# Redesigning a minibinder against a carboxymuconolactone decarboxylase-like protein

The binder covered a helical surface of its target, a carboxymuconolactone decarboxylase-like domain-containing protein. The surface ran along the target's N-terminal helices to a cluster of aromatic and methionine side chains, and the 67-residue minibinder met it mainly with its second and third helices. All structures and binding outcomes here were computed, not measured.

Target sequence: MSNRIDYTKVSPDIYKAFGAVHASIHKSGLPKQLVDLVYLRVSQINGCAFCIDMHSRDLLNNGLAVDKLVLVPVWHDAGAVFSARERSALAWAEVVTRVADTGVPDTAYDAVATEFSDKEVADLTYAIGLMNAFNRLGVSFRVPPAAAAAAHA

Starting binder: MTKRERRVKRLAKELIKEGISKSRAYKSAYEAIVMSEELGQLSDGDLTEEELEDLLNFATLVNWHNQ

Modelled complex:
């Protein structure tokens, strides 16, 4: 159990406002599994246990093979396990998440623009931003993964 | 049936249409309705179409957050 605040109860109006952003990304036309892979990778980089648990479970429940799931943190060395579009989205997710270190250089932008339309790049980048926001909330307030919360109920 | 119960049932039906299980749909609908009522964001009558759309977006987030 976390001994920090539950932001969803303390500030529910801001939490509710994220609903429109989440729904818009869901309806954007981006493939759900692609977005969920991006969400998972962002969450791994930011070390959000709650988010890693949630996205991993959702990916498995929607048919991702466990063999592919465990390779997400090392997708760069996983060869053709990840498609060209998946590799491009994951690379973009990493460079954008680490924006303070990378500055998101032209080479990274040119690479993602090869595989995705202007709208898709914008939508992917909004998705990355949203997940970074939730990762910050989850880590800052020590939100435990669902498995740990259920064990302590 | 109370006003809250009618709102929850109506919202849960929409979540089920989107593929969320009945159990999770009712749980997520209940949480979204209670939070929105406590925020003073719902009119006194039946849910308007705009309110239902906003609640559907919120309950989908609640379901996602609680997976």
């Amino acid at each position: 159990m976390s001994n920090r605040i539950d932001y969803t109860k303390v500030s529910p109006d801001i939490y509710k406002a994220f609903g429109a952003v989440h729904a818009s990304i869901h309806k954007s036309g981006l493939p759900k599994q692609l977005v969920d892979l991006v969400y998972l990778r962002v969450s791994q980089i930011n070390g959000c246990a709650f988010c890693i648990d949630m996205h991993s479970r959702d990916l498995l429940n929607n048919g991702l093979a466990v063999d592919k799931l465990v390779l997400v943190p090392v997708w760069h060395d996983a060869g053709a396990v990840f498609s060209a579009r998946e590799r491009s989205a994951l690379a973009w997710a990493e460079v954008v998440t680490r924006v303070a270190d990378t500055g998101v250089p032209d080479t990274a932008y040119d690479a993602v623009a090869t595989e995705f339309s202007d709208k898709e790049v914008a939508d992917l980048t909004y998705a990355i931003g949203l997940m970074n926001a939730f990762n910050r909330l989850g880590v800052s307030f020590r939100v435990p993964p669902a498995a740990a919360a259920a064990a302590h109920a | 049936m109370t006003k809250r119960e009618r709102r929850v049932k109506r919202l849960a039906k929409e979540l089920i249409k989107e593929g969320i299980s009945k159990s999770r749909a009712y749980k997520s609908a209940y949480e979204a309705i209670v939070m929105s009522e406590e925020l003073g964001q719902l009119s006194d009558g039946d849910l308007t179409e705009e309110e239902l759309e906003d609640l559907l977006n919120f309950a989908t987030l609640v379901n996602w957050h609680n997976q």

Each variant was built on the current lead, the best design up to that point, and compared with it. Mutations always refer to the binder.

## Across helices 2 and 3

The first variant combined L39I, L61V and Q67D. Binder L39 had rested on target P12 and D13, L61 had nestled among target Y15, F18, G19, H22 and F134, and Q67 had grazed target M54, D58 and A146. When these were modeled, the complex was greatly destabilized. No reliable pose emerged, so there were no new contacts to read. A shorter side chain at 61 may have left a gap, but the mutations were not separated.

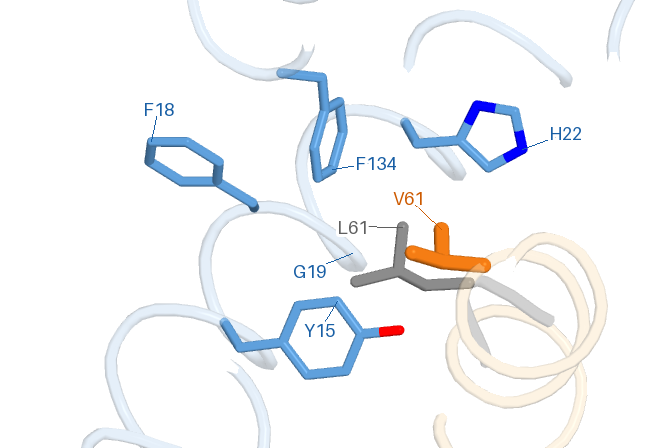
L61V among target Y15, F18, G19, H22 and F134, with the old side chain in gray, the new one in orange and target residues in blue. These views use one predicted model apiece and draw its polar contacts as dashes; the description keeps to bonds found in a majority of the models.

Next came S36D, V62K and W64Y. Binder S36 had hydrogen-bonded to target K16, V62 had brushed target Y15, and W64 had sat against target H22, Y39, M54, H55, M131 and F134. For this variant, we'd expect much weaker binding than the lead's. Its placement on the target was uncertain. Shrinking the tryptophan and putting a charge near an aromatic surface were both plausible causes.

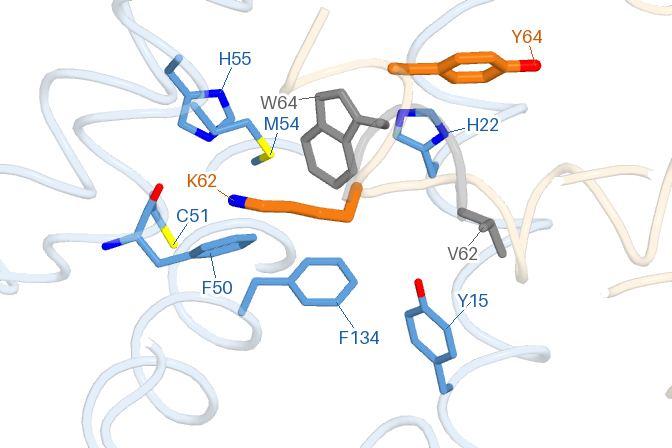
W64Y and V62K laid onto the starting pose, near target Y15, H22, M54, H55 and F134.

Another variant joined L39I, N57H and V62N. Binder L39 had contacted target P12 and D13, N57 had lain over target A20 and A23, and V62 had skimmed target Y15. If tested, this combination should come out far behind the lead. Again the model gave no trustworthy pose, and no single mutation could be blamed.

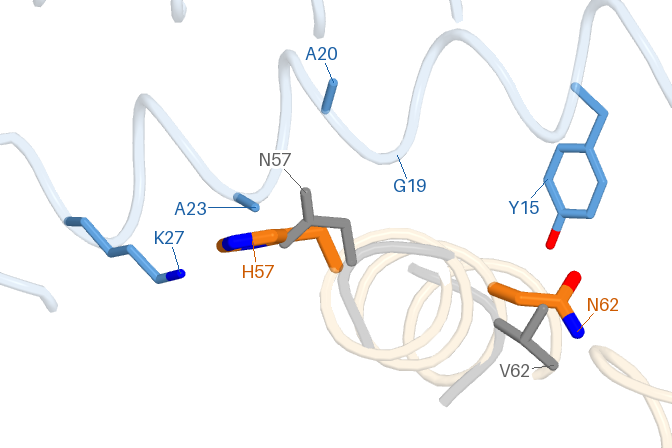
N57H and V62N laid onto the starting pose, near target Y15, G19, A20, A23 and K27.

## Helix 2 at the target's N-terminal end

M35R replaced a methionine that touched target K9 and Y15. When it was modeled, the complex was essentially unaffected. The arginine lay against target T8 and hydrogen-bonded to it, including to its backbone. Binder H65 gained a hydrogen bond to target Y15 and contact with F134, but left F50. The new polar contacts apparently just offset what was lost.

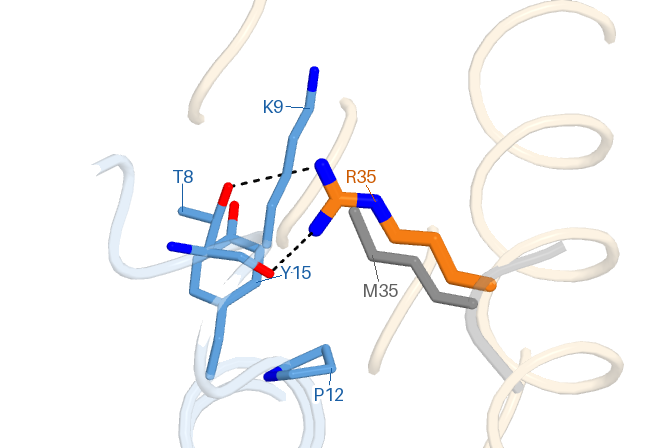
M35R beside target T8, K9, P12 and Y15.

M35F put a ring in place of that same methionine and its contacts with target K9 and Y15. Here we'd expect weaker binding than the lead's. The phenylalanine moved to target T8 and P12, while binder Q41, T60 and H65 picked up contacts with target D13, H22 and F134, respectively. Those gains did not translate into a better prediction, perhaps because this site suited a flexible chain better than a rigid ring.

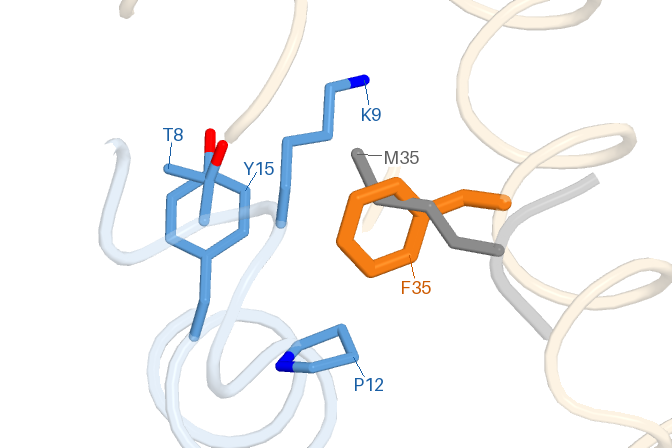
M35F beside target T8, K9, P12 and Y15.

## The contact face of helix 3

N57D put a charge on the binder residue lying over target A20 and A23. If tested, it should come out about level with the lead. The aspartate kept A23, lost A20 and formed a salt bridge with target K27. Exposed salt bridges often bring little net gain, since water already solvates both charges well.

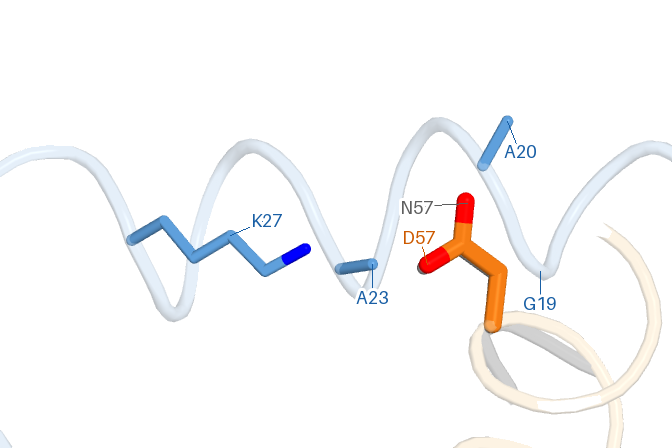
N57D near target G19, A20, A23 and K27.

V62I enlarged a side chain that only brushed target Y15. When it was modeled, the complex was stabilized, and this became the current lead. The isoleucine still made only slight contact with Y15, but binder M35 gained target P12 and binder H65 gained target F134. The benefit was probably indirect, with the extra methylene helping to seat neighboring side chains.

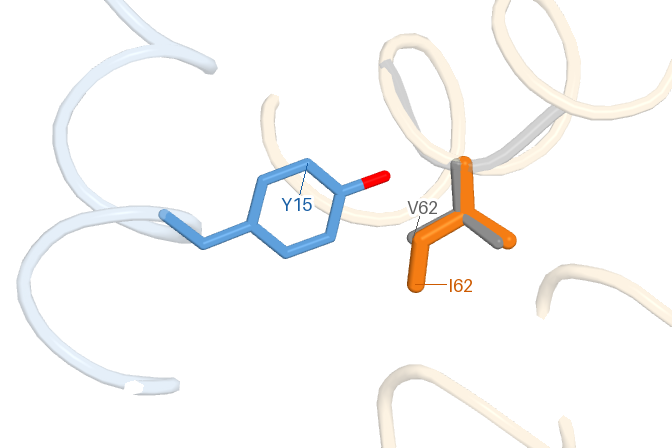
V62I next to target Y15.

W64Y was then tried alone, replacing the indole that contacted target H22, Y39, M54, H55, M131 and F134. We'd expect its binding to be far weaker than the lead's. Tyrosine kept H22, M54 and H55 and hydrogen-bonded to H55, but no longer reached Y39, M131 or F134. Binder M35 also lost target P12. A hydrogen bond seemed a poor substitute for filling the pocket.

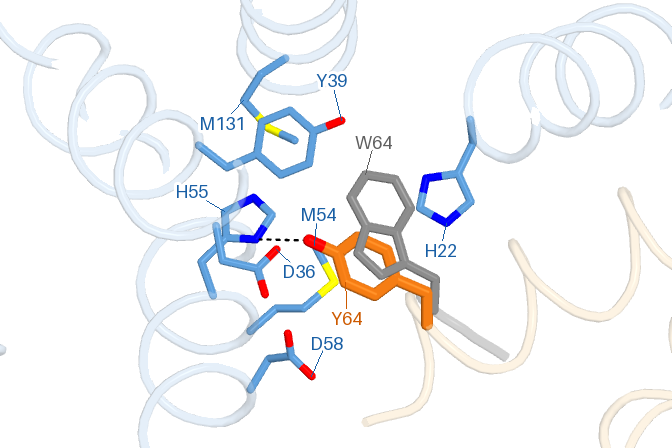
W64Y among target H22, Y39, M54, H55 and M131.

N57Q lengthened an asparagine that now touched target G19, A20 and A23. In a test, it should fall behind the lead. Glutamine kept the alanines but lost G19, and binder M35 slipped off target P12. The longer chain probably fitted less snugly against this flat stretch of small residues.

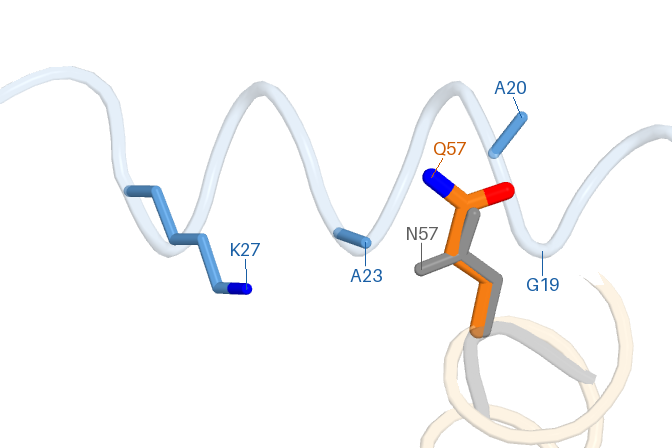
N57Q near target G19, A20, A23 and K27.

L61Y replaced the leucine surrounded by target Y15, F18, G19, H22 and F134. Modeling it destabilized the complex severely. Tyrosine touched the same residues, but its neighbors shifted. Binder N57 traded target A20 for a hydrogen bond to K27, and binder H65 lost target F134, while binder M35 and Q41 gained contact with target Y15 and K16, respectively. The ring was likely too bulky for a site where a glycine let the helices approach closely.

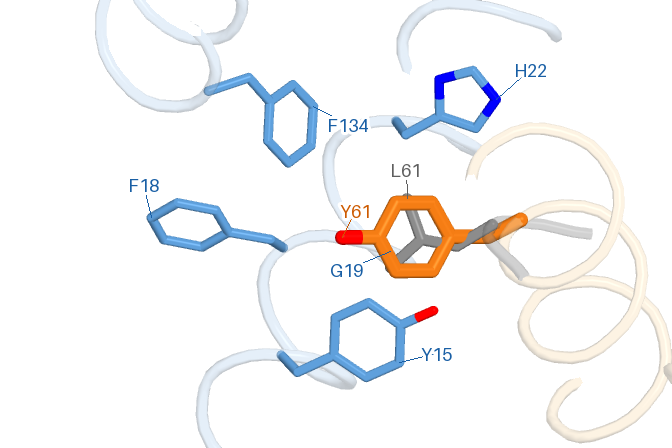
L61Y among target Y15, F18, G19, H22 and F134.

## The loop and the binder's C-terminal end

Q41D, F58Q and H65Y came together. Binder Q41 had hydrogen-bonded to target K16, and F58 had leaned on target Y15 and K16. Binder H65 had hydrogen-bonded to target Y7 and Y15 and contacted Y15, F50 and F134. For this variant, we'd expect far weaker binding than the lead's. No dependable pose was found. Losing the nonpolar ring at 58 or crowding position 65 could each have contributed.

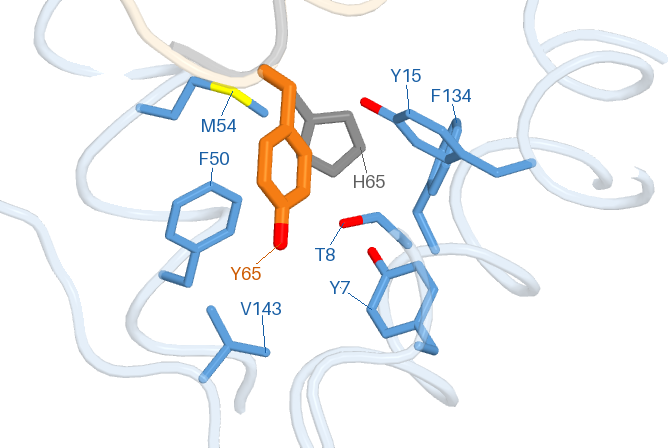
H65Y near target Y7, Y15, F50, M54 and F134.

H65M alone replaced that histidine, with its hydrogen bonds to target Y7 and Y15 and its aromatic contacts. If tested, it should come out ahead, and it became the current lead on top of V62I. Methionine gave up the hydrogen bonds, kept Y15, F50 and F134, and added target M54. A flexible nonpolar chain probably matched this greasy site better than a polar ring.

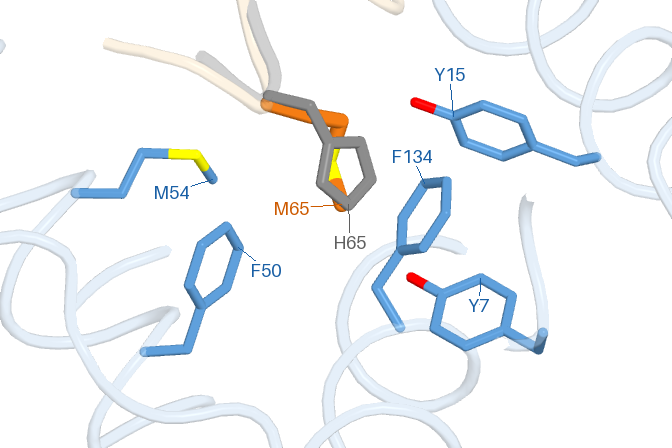
H65M among target Y7, Y15, F50, M54 and F134.

Q67H changed the binder's terminal residue, which had only grazed target R57 and D58. When it was modeled, the complex was about as stable as before. The histidine rested on target D58 and hydrogen-bonded to it, but a contact at a likely mobile chain end may have been worth little.

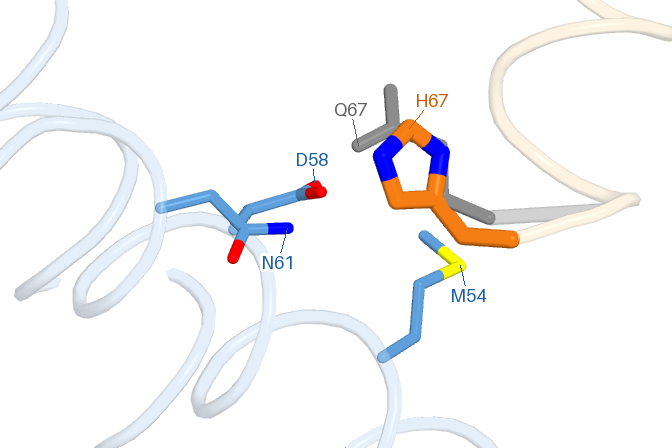
Q67H near target M54, D58 and N61.

## Around target P12, D13 and K16

L39F enlarged the binder leucine resting on target P12 and D13. We'd expect it to bind more weakly than the lead. Phenylalanine touched the same residues, so the contacts did not explain the drop. A rigid ring may simply have fitted this spot less well.

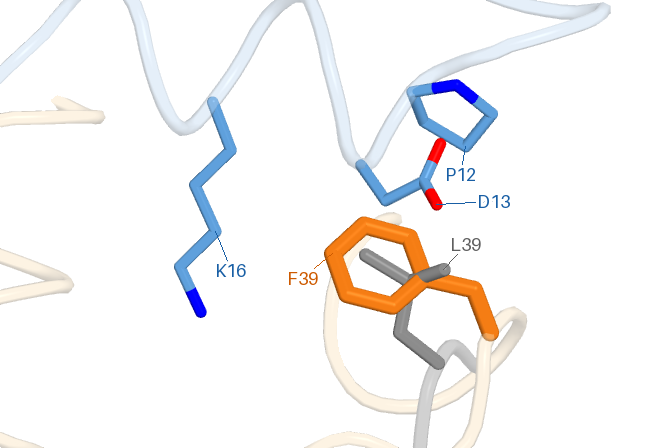
L39F beside target P12, D13 and K16.

D54E lengthened a binder aspartate that formed a salt bridge with target K16. If tested, it should finish roughly even with the lead. The glutamate made no consistent contact with the target, and binder M65 lost target Y15. That salt bridge therefore seemed dispensable.

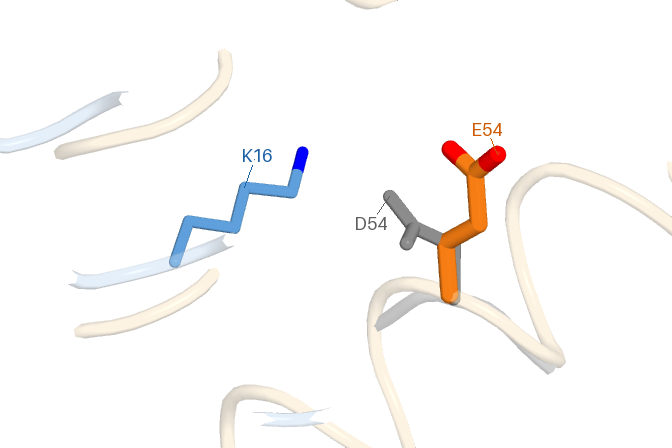
D54E near target K16.

L39I, now on its own, reshaped the leucine on target P12 and D13. The modeled complex was largely unaffected. Isoleucine kept the same contacts, suggesting that either aliphatic shape would do. It was thus unlikely to have been the main problem in the earlier combinations containing it.

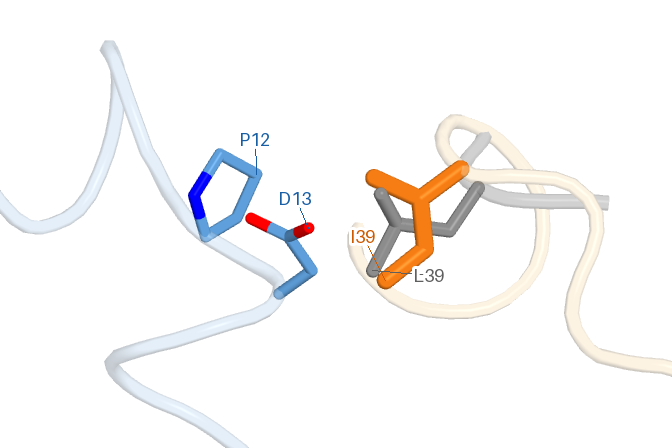
L39I beside target P12 and D13.

## Helix 3 along target G19 to H26

W64Y was tried again, now alongside M65, with the tryptophan still contacting target H22, Y39, M54, H55, M131 and F134. We'd expect much weaker binding than the lead's. Tyrosine again hydrogen-bonded to H55 and lost Y39, M131 and F134, and binder M65 lost target Y15. The need for the larger ring appeared to hold with either neighbor.

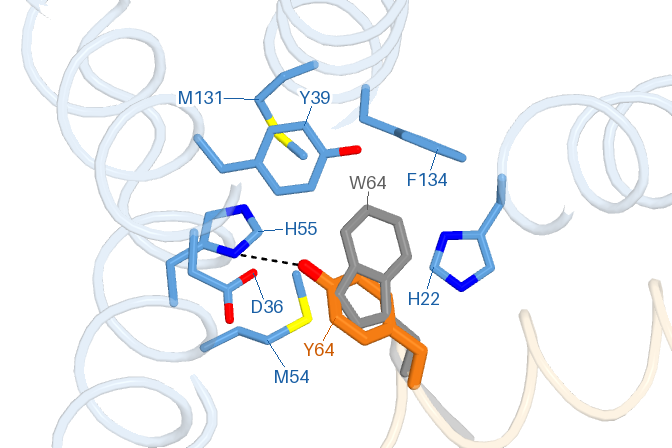
W64Y among target H22, Y39, M54, H55, M131 and F134.

L39M, L52M and T60F were introduced together. Binder L39 had rested on target P12 and D13, L52 had made no lasting target contact, and T60 had just brushed target H22. If tested, this variant should come out ahead, and it became the current lead with all its mutations. M39 kept the leucine's contacts, M52 stayed off the target, and F60 spread across target H22, A23 and H26. That added surface was a plausible source of the gain, but no variant isolated it.

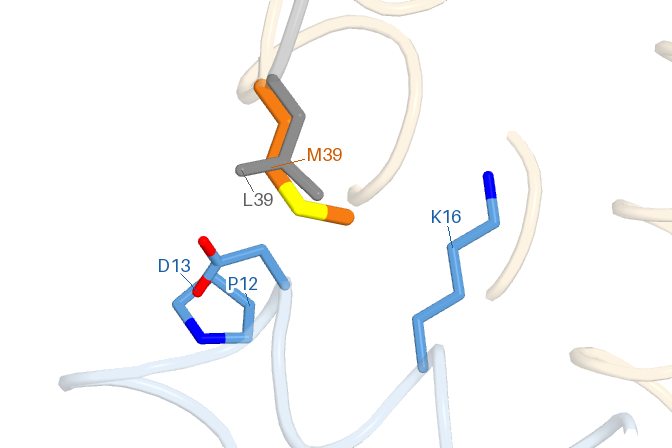
L39M beside target P12, D13 and K16.

N57T replaced the binder asparagine over target G19, A20 and A23. When it was modeled, the complex was destabilized. Threonine kept only G19, and binder L61 lost target F18, H22 and F134. Branching close to the backbone may have disturbed how helix 3 lay on the target.

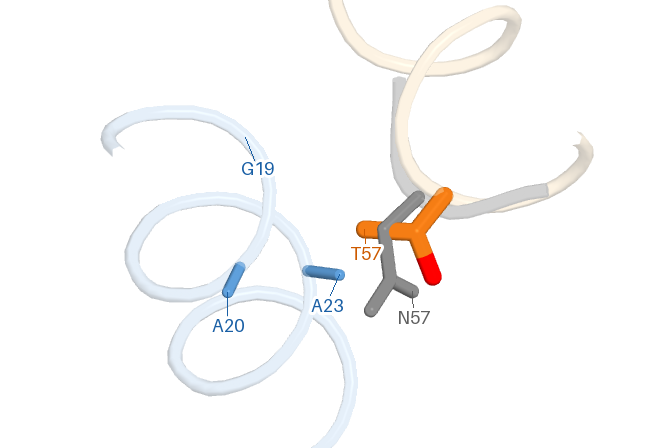
N57T near target G19, A20 and A23.

## What the target wants from a binder

The best design carried L39M, L52M, T60F, V62I and H65M. It was predicted to bind far better than the starting binder, with a confidently modeled interface.

Final binder: MTKRERRVKRLAKELIKEGISKSRAYKSAYEAIVMSEEMGQLSDGDLTEEEMEDLLNFAFLINWMNQ

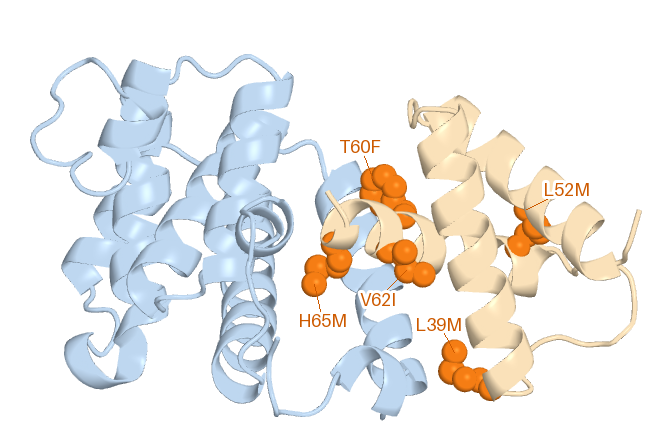
The whole final complex, with the target in pale blue, the binder in pale orange and side chains that differ from the start as orange spheres.

The predictions favored a closely fitted, mostly nonpolar face on helix 3. Binder position 64 needed tryptophan's reach to target Y39, M131 and F134, and position 61 suited leucine against target G19 and the surrounding rings. Methionine was preferred over histidine at 65, and isoleucine over valine at 62. Position 57 suited the compact shape of asparagine or aspartate. F60 extended the interface to target H26, though its own contribution remained unproven.

Toward the edge, position 39 accepted leucine or isoleucine, and methionine as part of a combination. The final model also had binder F58 against target Y15 and K16, hydrogen bonds from binder S36 and Q41 to target K16, and a salt bridge from binder E31 to target K9. None of those residues was tested alone.

The predictions argued against tyrosine at 61 or 64, phenylalanine at 35 or 39, and glutamine or threonine at 57. Adding peripheral hydrogen bonds or salt bridges made little computed difference, so side-chain fit along helix 3 looked like the better place to spend effort.